Q: The target is the protein with UniProt accession Q56419.

Target sequence: MEGRTLEEVQEEVFKRHGVLVPKKELEDLAKALEEAGLLLTEKVEARLKEEEEKLKRERPMRLAGLSYPEGEREARAFLEAFRASYPGEGEEARVLLMPHLEPSRVPEVYGAALAALEKTPPPERIYLVGVAHRPLKEKAAALPVPFQTPFGPALPDLPALQALDALLPFELFNTPLAFREEHSLELPLFFLKGRFPEARVLPLLVARRSPELGEALKVVLRDFPGLLVLAVDLSHVGPRFGDTPLTRTLAEEARRRDLGFLERLAEGEPEAALAFLGANPTRIDGVEVVASLLPLLRERKGKVLAHRLDLEAPTLSAVGAGTLVL

Starting minibinder sequence: SMEEKIRELAEKLAKLAQELAELAAQGEDPEELEKKMEEFIRVVLELYELTKEMNNPEAEYWLEMTIELVWEFLDAFREGNVEDAVELLMYIAEAAEMLAEALS

Backbone model:
Amino acid sequence: MEGRTLEEVQEEVFKRHGVLVPKKELEDLAKALEEAGLLLTEKVEARLKEEEEKLKRERPMRLAGLSYPEGEREARAFLEAFRASYPGEGEEARVLLMPHLEPSRVPEVYGAALAALEKTPPPERIYLVGVAHRPLKEKAAALPVPFQTPFGPALPDLPALQALDALLPFELFNTPLAFREEHSLELPLFFLKGRFPEARVLPLLVARRSPELGEALKVVLRDFPGLLVLAVDLSHVGPRFGDTPLTRTLAEEARRRDLGFLERLAEGEPEAALAFLGANPTRIDGVEVVASLLPLLRERKGKVLAHRLDLEAPTLSAVGAGTLVL
Amino acid sequence: SMEEKIRELAEKLAKLAQELAELAAQGEDPEELEKKMEEFIRVVLELYELTKEMNNPEAEYWLEMTIELVWEFLDAFREGNVEDAVELLMYIAEAAEMLAEALS
């Protein structure tokens, strides 16, 4: 393997996975980096330090005008259009599993989540658990600050967050920068804040399985009852995720895996859901979240409201999204 | 062993990502920068080819994060977002270091 040229490696990977990085893109990037030099590196480091200090006070919107409207009136209309894309009725949720995939790609899946929220009494607080897309210093993290939304700030539940931190064997407030662009919190929060404007939020990220987090949350939820939201996507298939190009057969297999996983969760059998995936080597974004929260999912029965496997044609890849109430 | 090869590629990738992020501090000329970028992509593709050959959950986690970060890096570049691309190189270096450490 040592000594293979870029061309040789690209040819082999292209045959197997259809992945190619054109030489012109490499040349353009190298030119841009050359022009930037040391000043760009120092500028980026200074910017990150400044943004980290800001994140100690609030988390600003990053996706307004991109994934949802910035103005409250337009955001309200957007919310109602998504609800309308799901013609069914929801069910009351004490635990809601919903996606964090780009909302316009899976509108009825988000609509199903809204239908569930319609049946759910307004909670005092929402435990919003997303997936870290940047390295965390620990297995999990929280950011105890207001998250801005078009519907106003989602205020943190500081007492519940402090109680959670006190129960963990690691510092919970450990990686502010990981929240800066974290869409797995921002996208679901838009929908949650729009429906429950008075609820406080515990914004949580999971990187790696943390049984400690699930045990601690079980204790905290007794004293600080609220809605638990698992903001996770499902199957990740295709070359974008290190897999072979998506085929119709692979897409059908991914859909069956997603539904089999969700159905086992809906039967109150989260260990069986995880074991089911262990026999099927798929990348499911939410596995670490589910594996961390087992004490909160056991014996809790519910219903799958929606599922879509969203196809990404340019990359021959797909991402599954679902809505599950427990 | 295959895990040792993955660890060596991860260490190389972390170094290349950091060097690309710190271009002026390295004193690189334009041709050397282009060669480093080509080697960076070659190492990424070699790691990608080996993704299915691990039996180490922590290493699998860091490899998956590394691959996703590389895709984000390429997307940021394609969008003309050079500052974001440099930032992503810093995250790639961190994830690759953690991958190598998981295989040590």
């Amino acid at each position: 393997m040592e000594g293979r040229t870029l061309e040789e490696v690209q040819e082999e990977v292209f045959k197997r996975h259809g992945v190619l990085v054109p030489k012109k893109e490499l040349e353009d990037l190298a030119k841009a980096l050359e022009e930037a030099g040391l000043l760009l590196t120092e500028k980026v480091e200074a910017r990150l330090k400044e943004e980290e200090e800001k994140l100690k006070r609030e988390r600003p919107m990053r996706l307004a005008g991109l994934s949802y409207p910035e103005g409250e009136r337009e955001a309200r209309a957007f919310l109602e259009a998504f609800r309308a894309s799901y013609p069914g009725e929801g069910e009351e949720a004490r635990v809601l599993l919903m996606p964090h995939l780009e909302p316009s790609r899976v509108p009825e899946v988000y609509g199903a989540a809204l239908a569930a929220l319609e049946k759910t009494p307004p909670p005092e607080r929402i435990y919003l658990v997303g997936v870290a897309h940047r390295p965390l210093k620990e297995k999990a993290a929280a950011l105890p600050v207001p998250f801005q939304t078009p519907f106003g700030p989602a205020l943190p539940d500081l007492p519940a967050l402090q109680a959670l931190d006190a129960l963990l064997p690691f510092e919970l407030f450990n990686t502010p920068l990981a929240f800066r662009e974290e869409h797995s919190l921002e996208l679901p929060l838009f929908f949650l804040k729009g429906r429950f404007p008075e609820a406080r939020v515990l914004p949580l990220l999971v990187a790696r399985r943390s049984p400690e987090l699930g045990e601690a949350l079980k204790v905290v939820l007794r004293d600080f009852p609220g809605l638990l939201v698992l903001a996770v996507d499902l199957s990740h298939v295709g070359p974008r995720f290190g897999d072979t190009p998506l085929t119709r057969t692979l897409a059908e297999e991914a859909r069956r895996r997603d539904l089999g996983f969700l159905e086992r969760l809906a039967e109150g059998e989260p260990e069986a859901a995880l074991a089911f995936l262990g026999a099927n080597p798929t990348r499911i974004d939410g596995v670490e979240v589910v594996a961390s929260l087992l004490p909160l999912l056991r014996e809790r029965k519910g219903k799958v409201l929606a599922h879509r496997l969203d196809l990404e044609a340019p990359t021959l890849s797909a991402v599954g999204a679902g809505t599950l109430v427990l | 062993s295959m895990e040792e090869k993955i660890r060596e590629l991860a260490e190389k990738l972390a170094k290349l990502a950091q060097e690309l992020a710190e271009l002026a501090a390295q004193g690189e000329d334009p041709e050397e920068l282009e060669k480093k970028m080509e080697e960076f992509i070659r190492v990424v593709l070699e790691l990608y080819e080996l993704t299915k050959e691990m039996n180490n959950p922590e290493a699998e986690y860091w490899l998956e994060m590394t691959i996703e970060l590389v895709w984000e890096f390429l997307d940021a570049f394609r969008e003309g977002n050079v500052e974001d691309a440099v930032e992503l190189l810093m995250y790639i270096a961190e994830a690759a270091e953690m991958l190598a450490e998981a295989l040590s």

A: All structures and binding effects here are computed predictions, not measurements.

Q: Should I prioritize Glu34Lys+Glu60Asp when choosing which binders to make?

A: No, predicted binding falls sharply, so the starting design stays. Binder Glu34, in helix 2, forms a salt bridge with target Lys23; lysine loses it and rests against target Ala30. Binder Glu38 also loses its bridge to Lys23, while Asp60 only grazes target Thr282. The lost charge pairing may explain the drop.

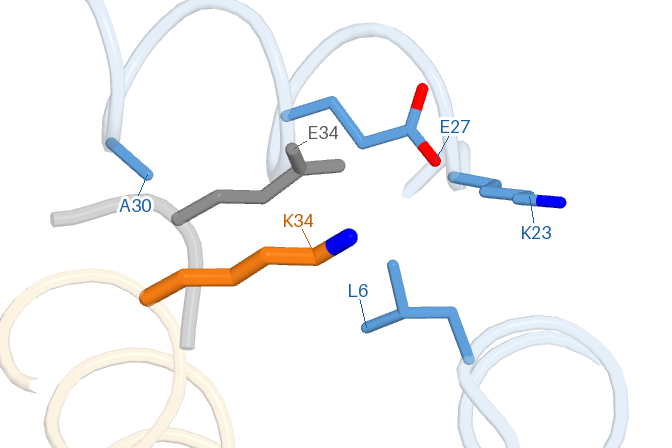
Glu34Lys is shown near target Lys23, Glu27 and Ala30, with the old side chain gray, the new one orange and target residues blue. The close-ups each come from a single predicted structure, whose polar contacts are dashed; the text goes by what most predictions agree on, which may be fewer bonds.

Q: Does Arg42Lys+Glu72Gln+Asp75Glu reduce binding?

A: Yes, it reduces predicted binding and is dropped. Binder Arg42 lies against target Thr5 and Leu6, whereas lysine finds no lasting partner. Gln72 keeps a hydrogen bond to target Arg134 in place of a salt bridge, and the longer Glu75 loses aspartate's bridge to target Arg240. Each conservative swap gives something up, so any could contribute.

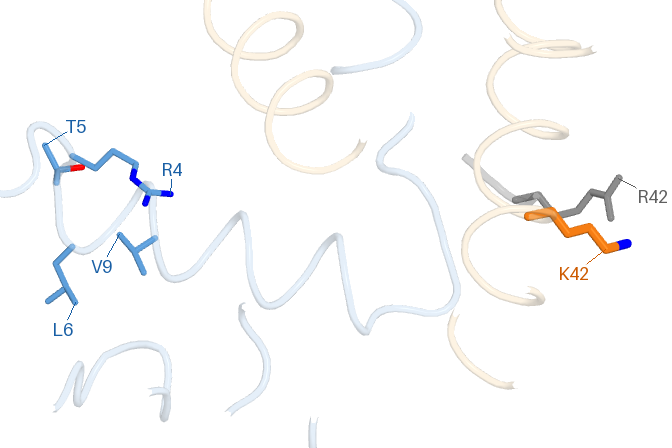
Arg42Lys is shown with target Arg4, Thr5, Leu6 and Val9.

Q: Does Met37Leu+Ile41Val compromise recognition of the target?

A: No, predicted recognition improves, making this the best design so far. In binder helix 2, Leu37 keeps methionine's contact with target Leu29 and adds Ala30. Val41 keeps isoleucine's contacts with target Val21 and Leu26 and adds Leu6. The helix may fit this hydrophobic surface more closely, though neither mutation is tested alone.

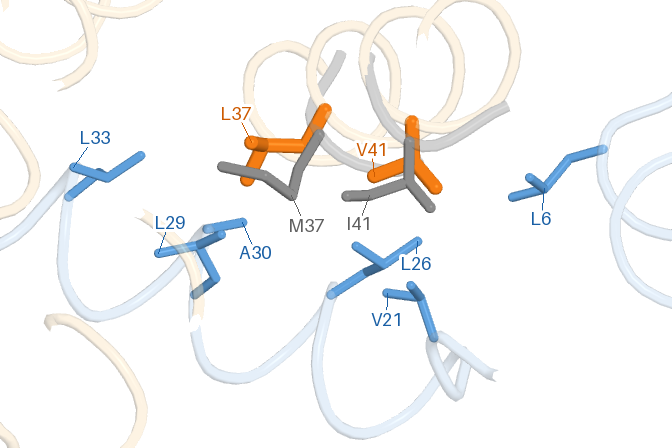
Met37Leu+Ile41Val is shown with target Leu6, Val21, Leu26, Leu29 and Ala30.

Q: What is the expected effect of Lys36Glu+Glu79Lys on binding?

A: Essentially none is expected, and the pair is not kept. These binder positions, in helices 2 and 3, have no stable contact with the target before or after, which probably explains why reversing their charges matters so little.

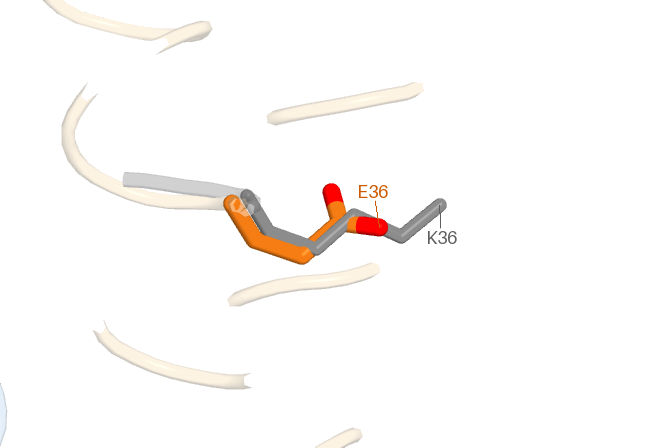
Lys36Glu is shown with no target residue close enough to draw.

Q: Would you expect Ala25Gln+Glu34Lys+Tyr48His to destabilise the complex?

A: Yes, the predicted loss is large, and the mutant is discarded. Binder Tyr48, in helix 2, sits against target Val13, His17, Val19 and Gly242 and hydrogen-bonds to the Pro239 backbone. The smaller histidine reaches only Gly242, and the binder shifts. Gln25 gains a hydrogen bond to target Thr41, and Lys34 pairs with target Glu27 but approaches the positive Lys23. Lost aromatic packing and charge repulsion are both plausible causes.

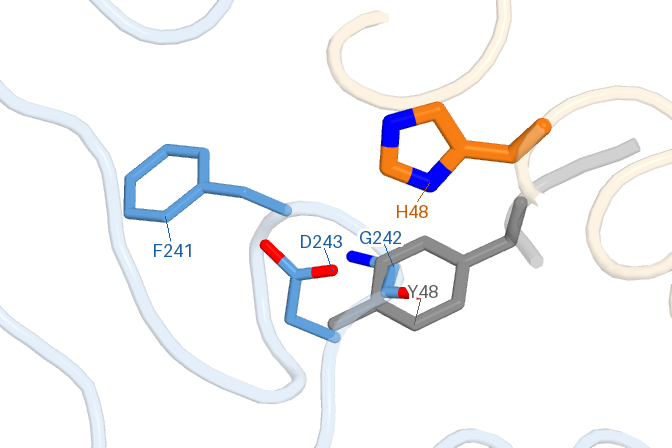
Tyr48His is shown with target Phe241, Gly242 and Asp243, the old binder overlaid on the new pose.

Q: With Leu33Ile+Glu64Gln, would the binder hold the target more firmly?

A: No, it is predicted to hold about as firmly, so the best design so far stands. Binder Ile33, in helix 2, touches target Ala30, Leu33 and Glu34 just as leucine does. In helix 3, Gln64 stays against target Arg283 without glutamate's salt bridge, suggesting that this bridge is dispensable.

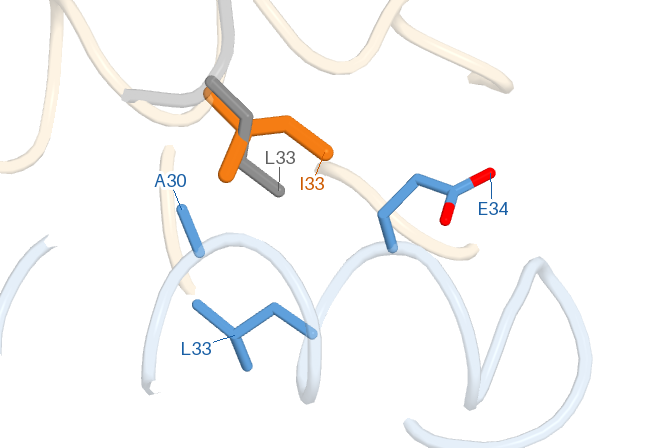
Binder Leu33Ile is shown with target Ala30, Leu33 and Glu34.

Q: Should I prioritize Gln26Asp+Asn55Asp+Glu60Asp?

A: There is no particular reason to; predicted binding is about unchanged, and none is carried forward. The original residues make no steady target contact. Afterwards, binder loop residue Asp26 merely brushes target Leu38, and the others remain unengaged, so the added negative charge seems to have little to act on.

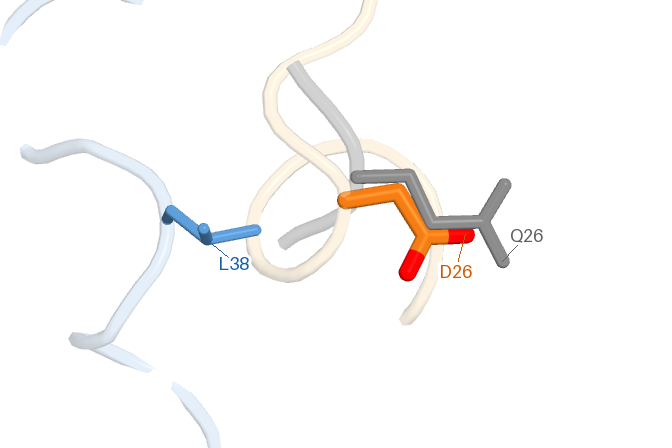
Gln26Asp is shown with target Leu38.

Q: Does Val41Ile+Glu64Gln reduce binding?

A: No, it slightly increases predicted binding and becomes the best design so far. The restored binder Ile41 meets the same target Leu6, Val21 and Leu26 as valine, perhaps filling the space more fully. Gln64 exchanges packing and a salt bridge with target Arg283 for a hydrogen bond to the Phe241 backbone. Either could supply the small gain.

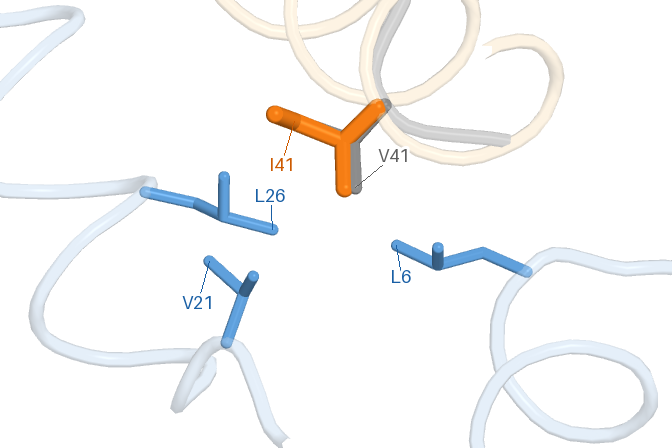
Val41Ile is shown with target Leu6, Val21 and Leu26.

Q: Does Ala25Gly+Leu33Ile+Lys52Arg compromise recognition?

A: No, predicted recognition is about the same, and the mutant is not adopted. Binder Ala25 rests on target Thr41, while glycine only skims that stretch, and Ile33 adds target Ala30. In the loop after binder helix 2, Arg52 loses lysine's salt bridge to target Asp243, hydrogen-bonding instead to the Pro281 backbone near the positive Arg283. Gains and losses may cancel.

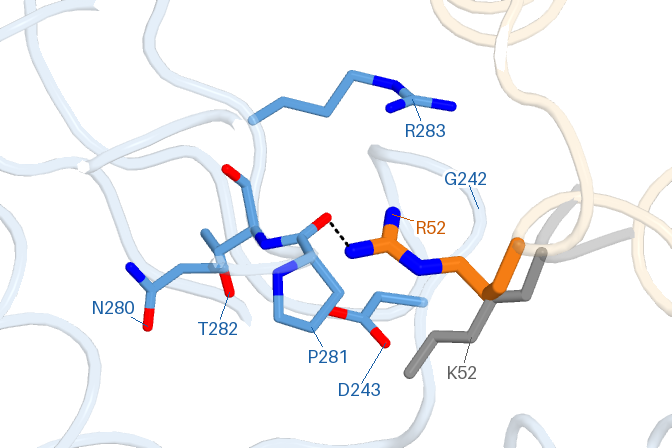
Lys52Arg is shown with target Asp243, Pro281 and Arg283.

Q: What effect on binding is expected from Leu33Ile+Met54Lys?

A: It is expected to diminish binding, so it is set aside. Binder Ile33 again adds target Ala30, and loop position 54 has no lasting target contact with either side chain. Elsewhere, binder Ala21 loses its hydrogen bond to target Thr41. Since Ile33 is tolerated in earlier mutants, suspicion falls on Lys54, but its contacts do not explain the result.

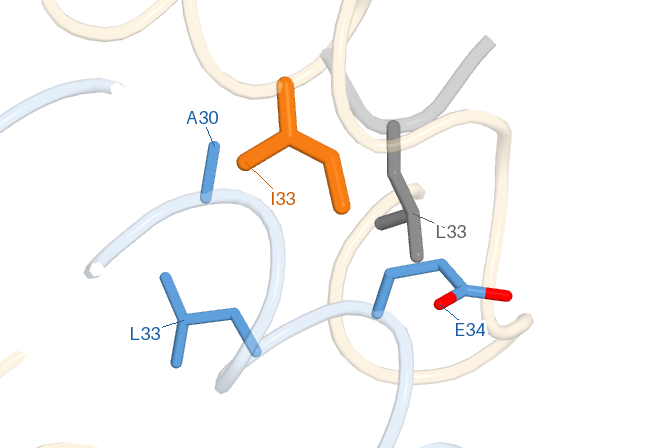
Binder Leu33Ile is shown beside target Ala30, Leu33 and Glu34.

Q: Would you expect Glu34Lys+Lys52Arg+Met54Lys to destabilise the complex?

A: Yes, it is predicted to be much less stable, and nothing is kept. Binder Lys34 replaces a repulsion from target Glu27 with a salt bridge, Arg52 retains the bridge to target Asp243, and Lys54 grazes target Pro281. Those contacts do not explain the drop. Losses elsewhere may matter more: binder Ala21, Glu38 and Arg42 let go of target Thr41, Leu6 and Thr5, respectively.

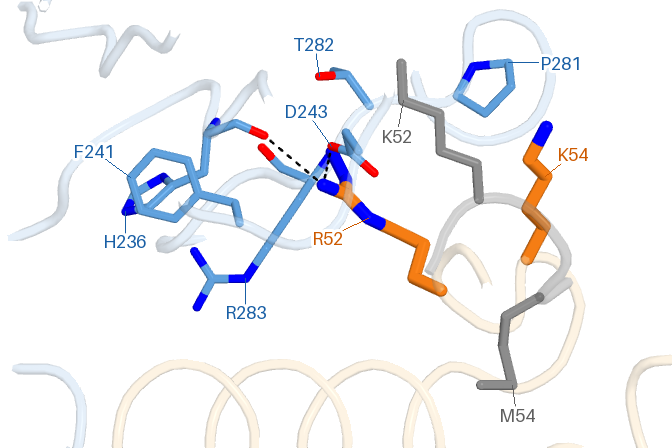
Lys52Arg+Met54Lys is shown with target His236, Asp243, Pro281 and Arg283, the old binder overlaid on the new pose.

Q: Would Ala25Gly+Leu33Ile make the binder hold on more firmly?

A: Yes, slightly more firmly in the prediction, and it becomes the best design so far. Gly25, in binder helix 1, trades alanine's contact with target Thr41 for a backbone-to-backbone hydrogen bond with Leu39, perhaps because losing the methyl allows a closer approach. Ile33 adds target Ala30. The same pair gives no gain alongside Lys52Arg, suggesting that arginine carries a small cost.

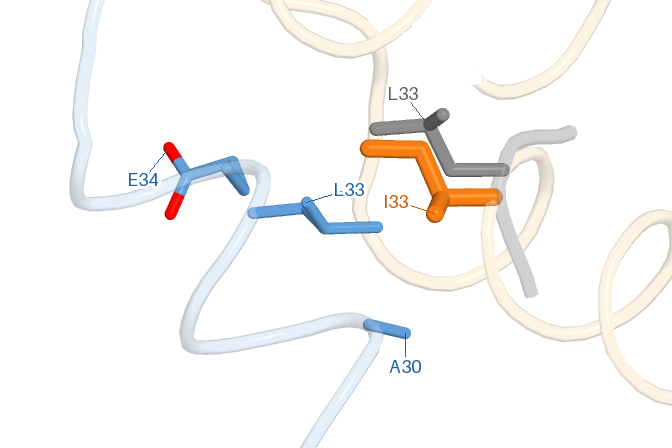
Binder Leu33Ile is shown near target Ala30, Leu33 and Glu34.

Q: Should I prioritize Gln26Asp+Lys52Arg+Met54Lys?

A: No, leave it out; predicted binding falls. Binder Arg52 loses the bridge to target Asp243 and sits near Arg16, while the previously unengaged position 54 now puts lysine near target Arg283. Both plausibly bring repulsion. Asp26, like glutamine, hardly reaches the target, but neighbouring Gly25 loses its backbone hydrogen bond.

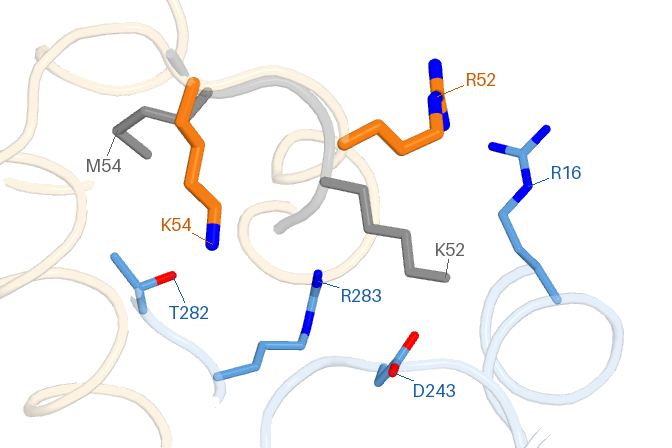
Lys52Arg+Met54Lys is shown with target Arg16, Asp243, Thr282 and Arg283.

Q: Does Arg42Gln+Thr51Ser+Glu83Phe reduce binding?

A: Yes, predicted binding is reduced, so the best design so far stays. Binder Glu83, in helix 4, forms salt bridges with target Lys43 and Arg47; phenylalanine lies against them but cannot pair with their charges, a likely cost. Gln42 gives up target Thr5 for Val9 and the Arg4 backbone, which may also matter. Ser51 preserves threonine's hydrogen bond to target Gly242.

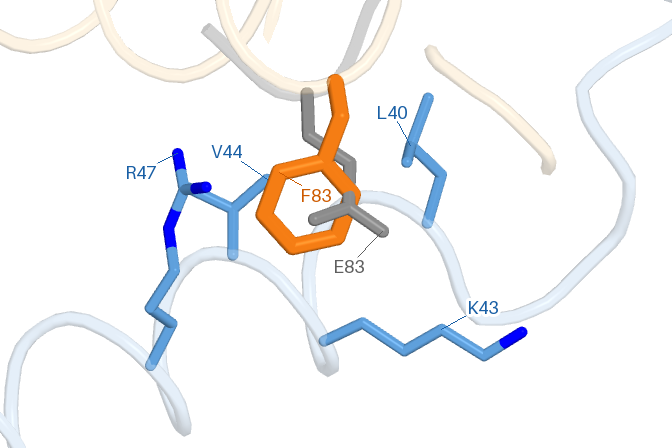
Glu83Phe is shown with target Leu40, Lys43, Val44 and Arg47.

Q: Does Asn55Asp+Glu60Asp+Asp84Glu compromise recognition?

A: Yes, predicted recognition suffers slightly, and the mutant is dropped. Binder Asp84 just brushes target Arg47, whereas the longer glutamate approaches target Glu181 and may be repelled. Asp60 gains contact with target Thr282, and Asp55 stays unengaged. The binder also shifts, losing the backbone hydrogen bonds of its Ala21 and Gly25.

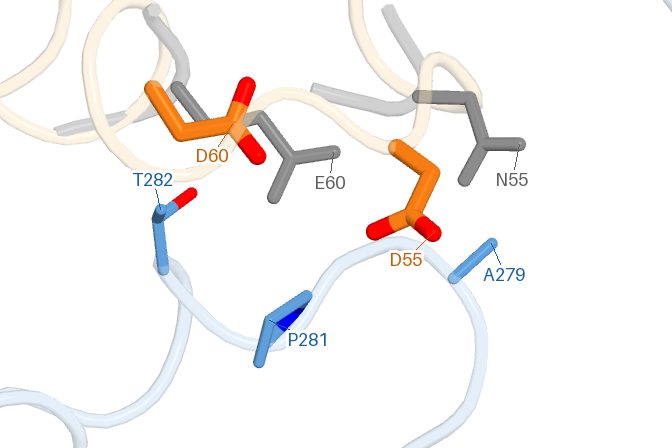
Asn55Asp+Glu60Asp is shown with target Ala279, Pro281 and Thr282.

Q: Which design is best overall?

A: The one carrying Ala25Gly+Leu33Ile+Met37Leu+Glu64Gln, with position 41 back at isoleucine. Its predicted binding is far better than the starting design's, and its interface is modelled with confidence. Here binder Gln64 rests against target Arg283, without the hydrogen bond to Phe241.

Final sequence: SMEEKIRELAEKLAKLAQELAELAGQGEDPEEIEKKLEEFIRVVLELYELTKEMNNPEAEYWLQMTIELVWEFLDAFREGNVEDAVELLMYIAEAAEMLAEALS

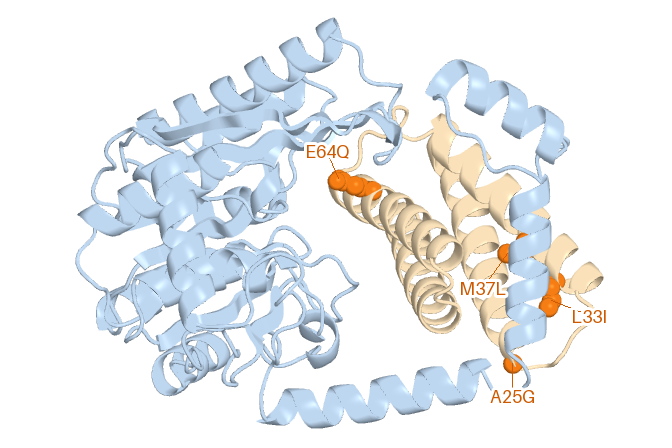
The whole final complex is shown with the target pale blue, the binder pale orange and side chains that differ from the start as orange spheres.

Q: What does this target want from a binder?

A: The predictions favor branched hydrophobic side chains along binder helix 2: Ile33 and Leu37 around target Ala30, Ile41 against target Leu6, Val21 and Leu26, and Leu45 against target Val9 and Val13. Large aromatics at binder Tyr48 and Trp71 span target Val19 and the loop around Pro239, although Trp71 is never varied. Glycine at binder position 25, together with Ile33, appears to suit backbone pairing with target Leu39.

Around that core, they favor keeping binder Arg42 against target Thr5 and Leu6, and matching charges: binder Lys52 with target Asp243, Glu72 with target Arg134, Asp75 with target Arg240, and Glu83 with target Lys43 and Arg47.

They disfavor mutants that shrink binder Tyr48, break the salt bridges of those acidic residues, or put lysine at binder position 34 or 54. Every mutant with Lys34 fares far worse, even when it gains a salt bridge. Because these mutations always come with others, the blame on any one remains an inference.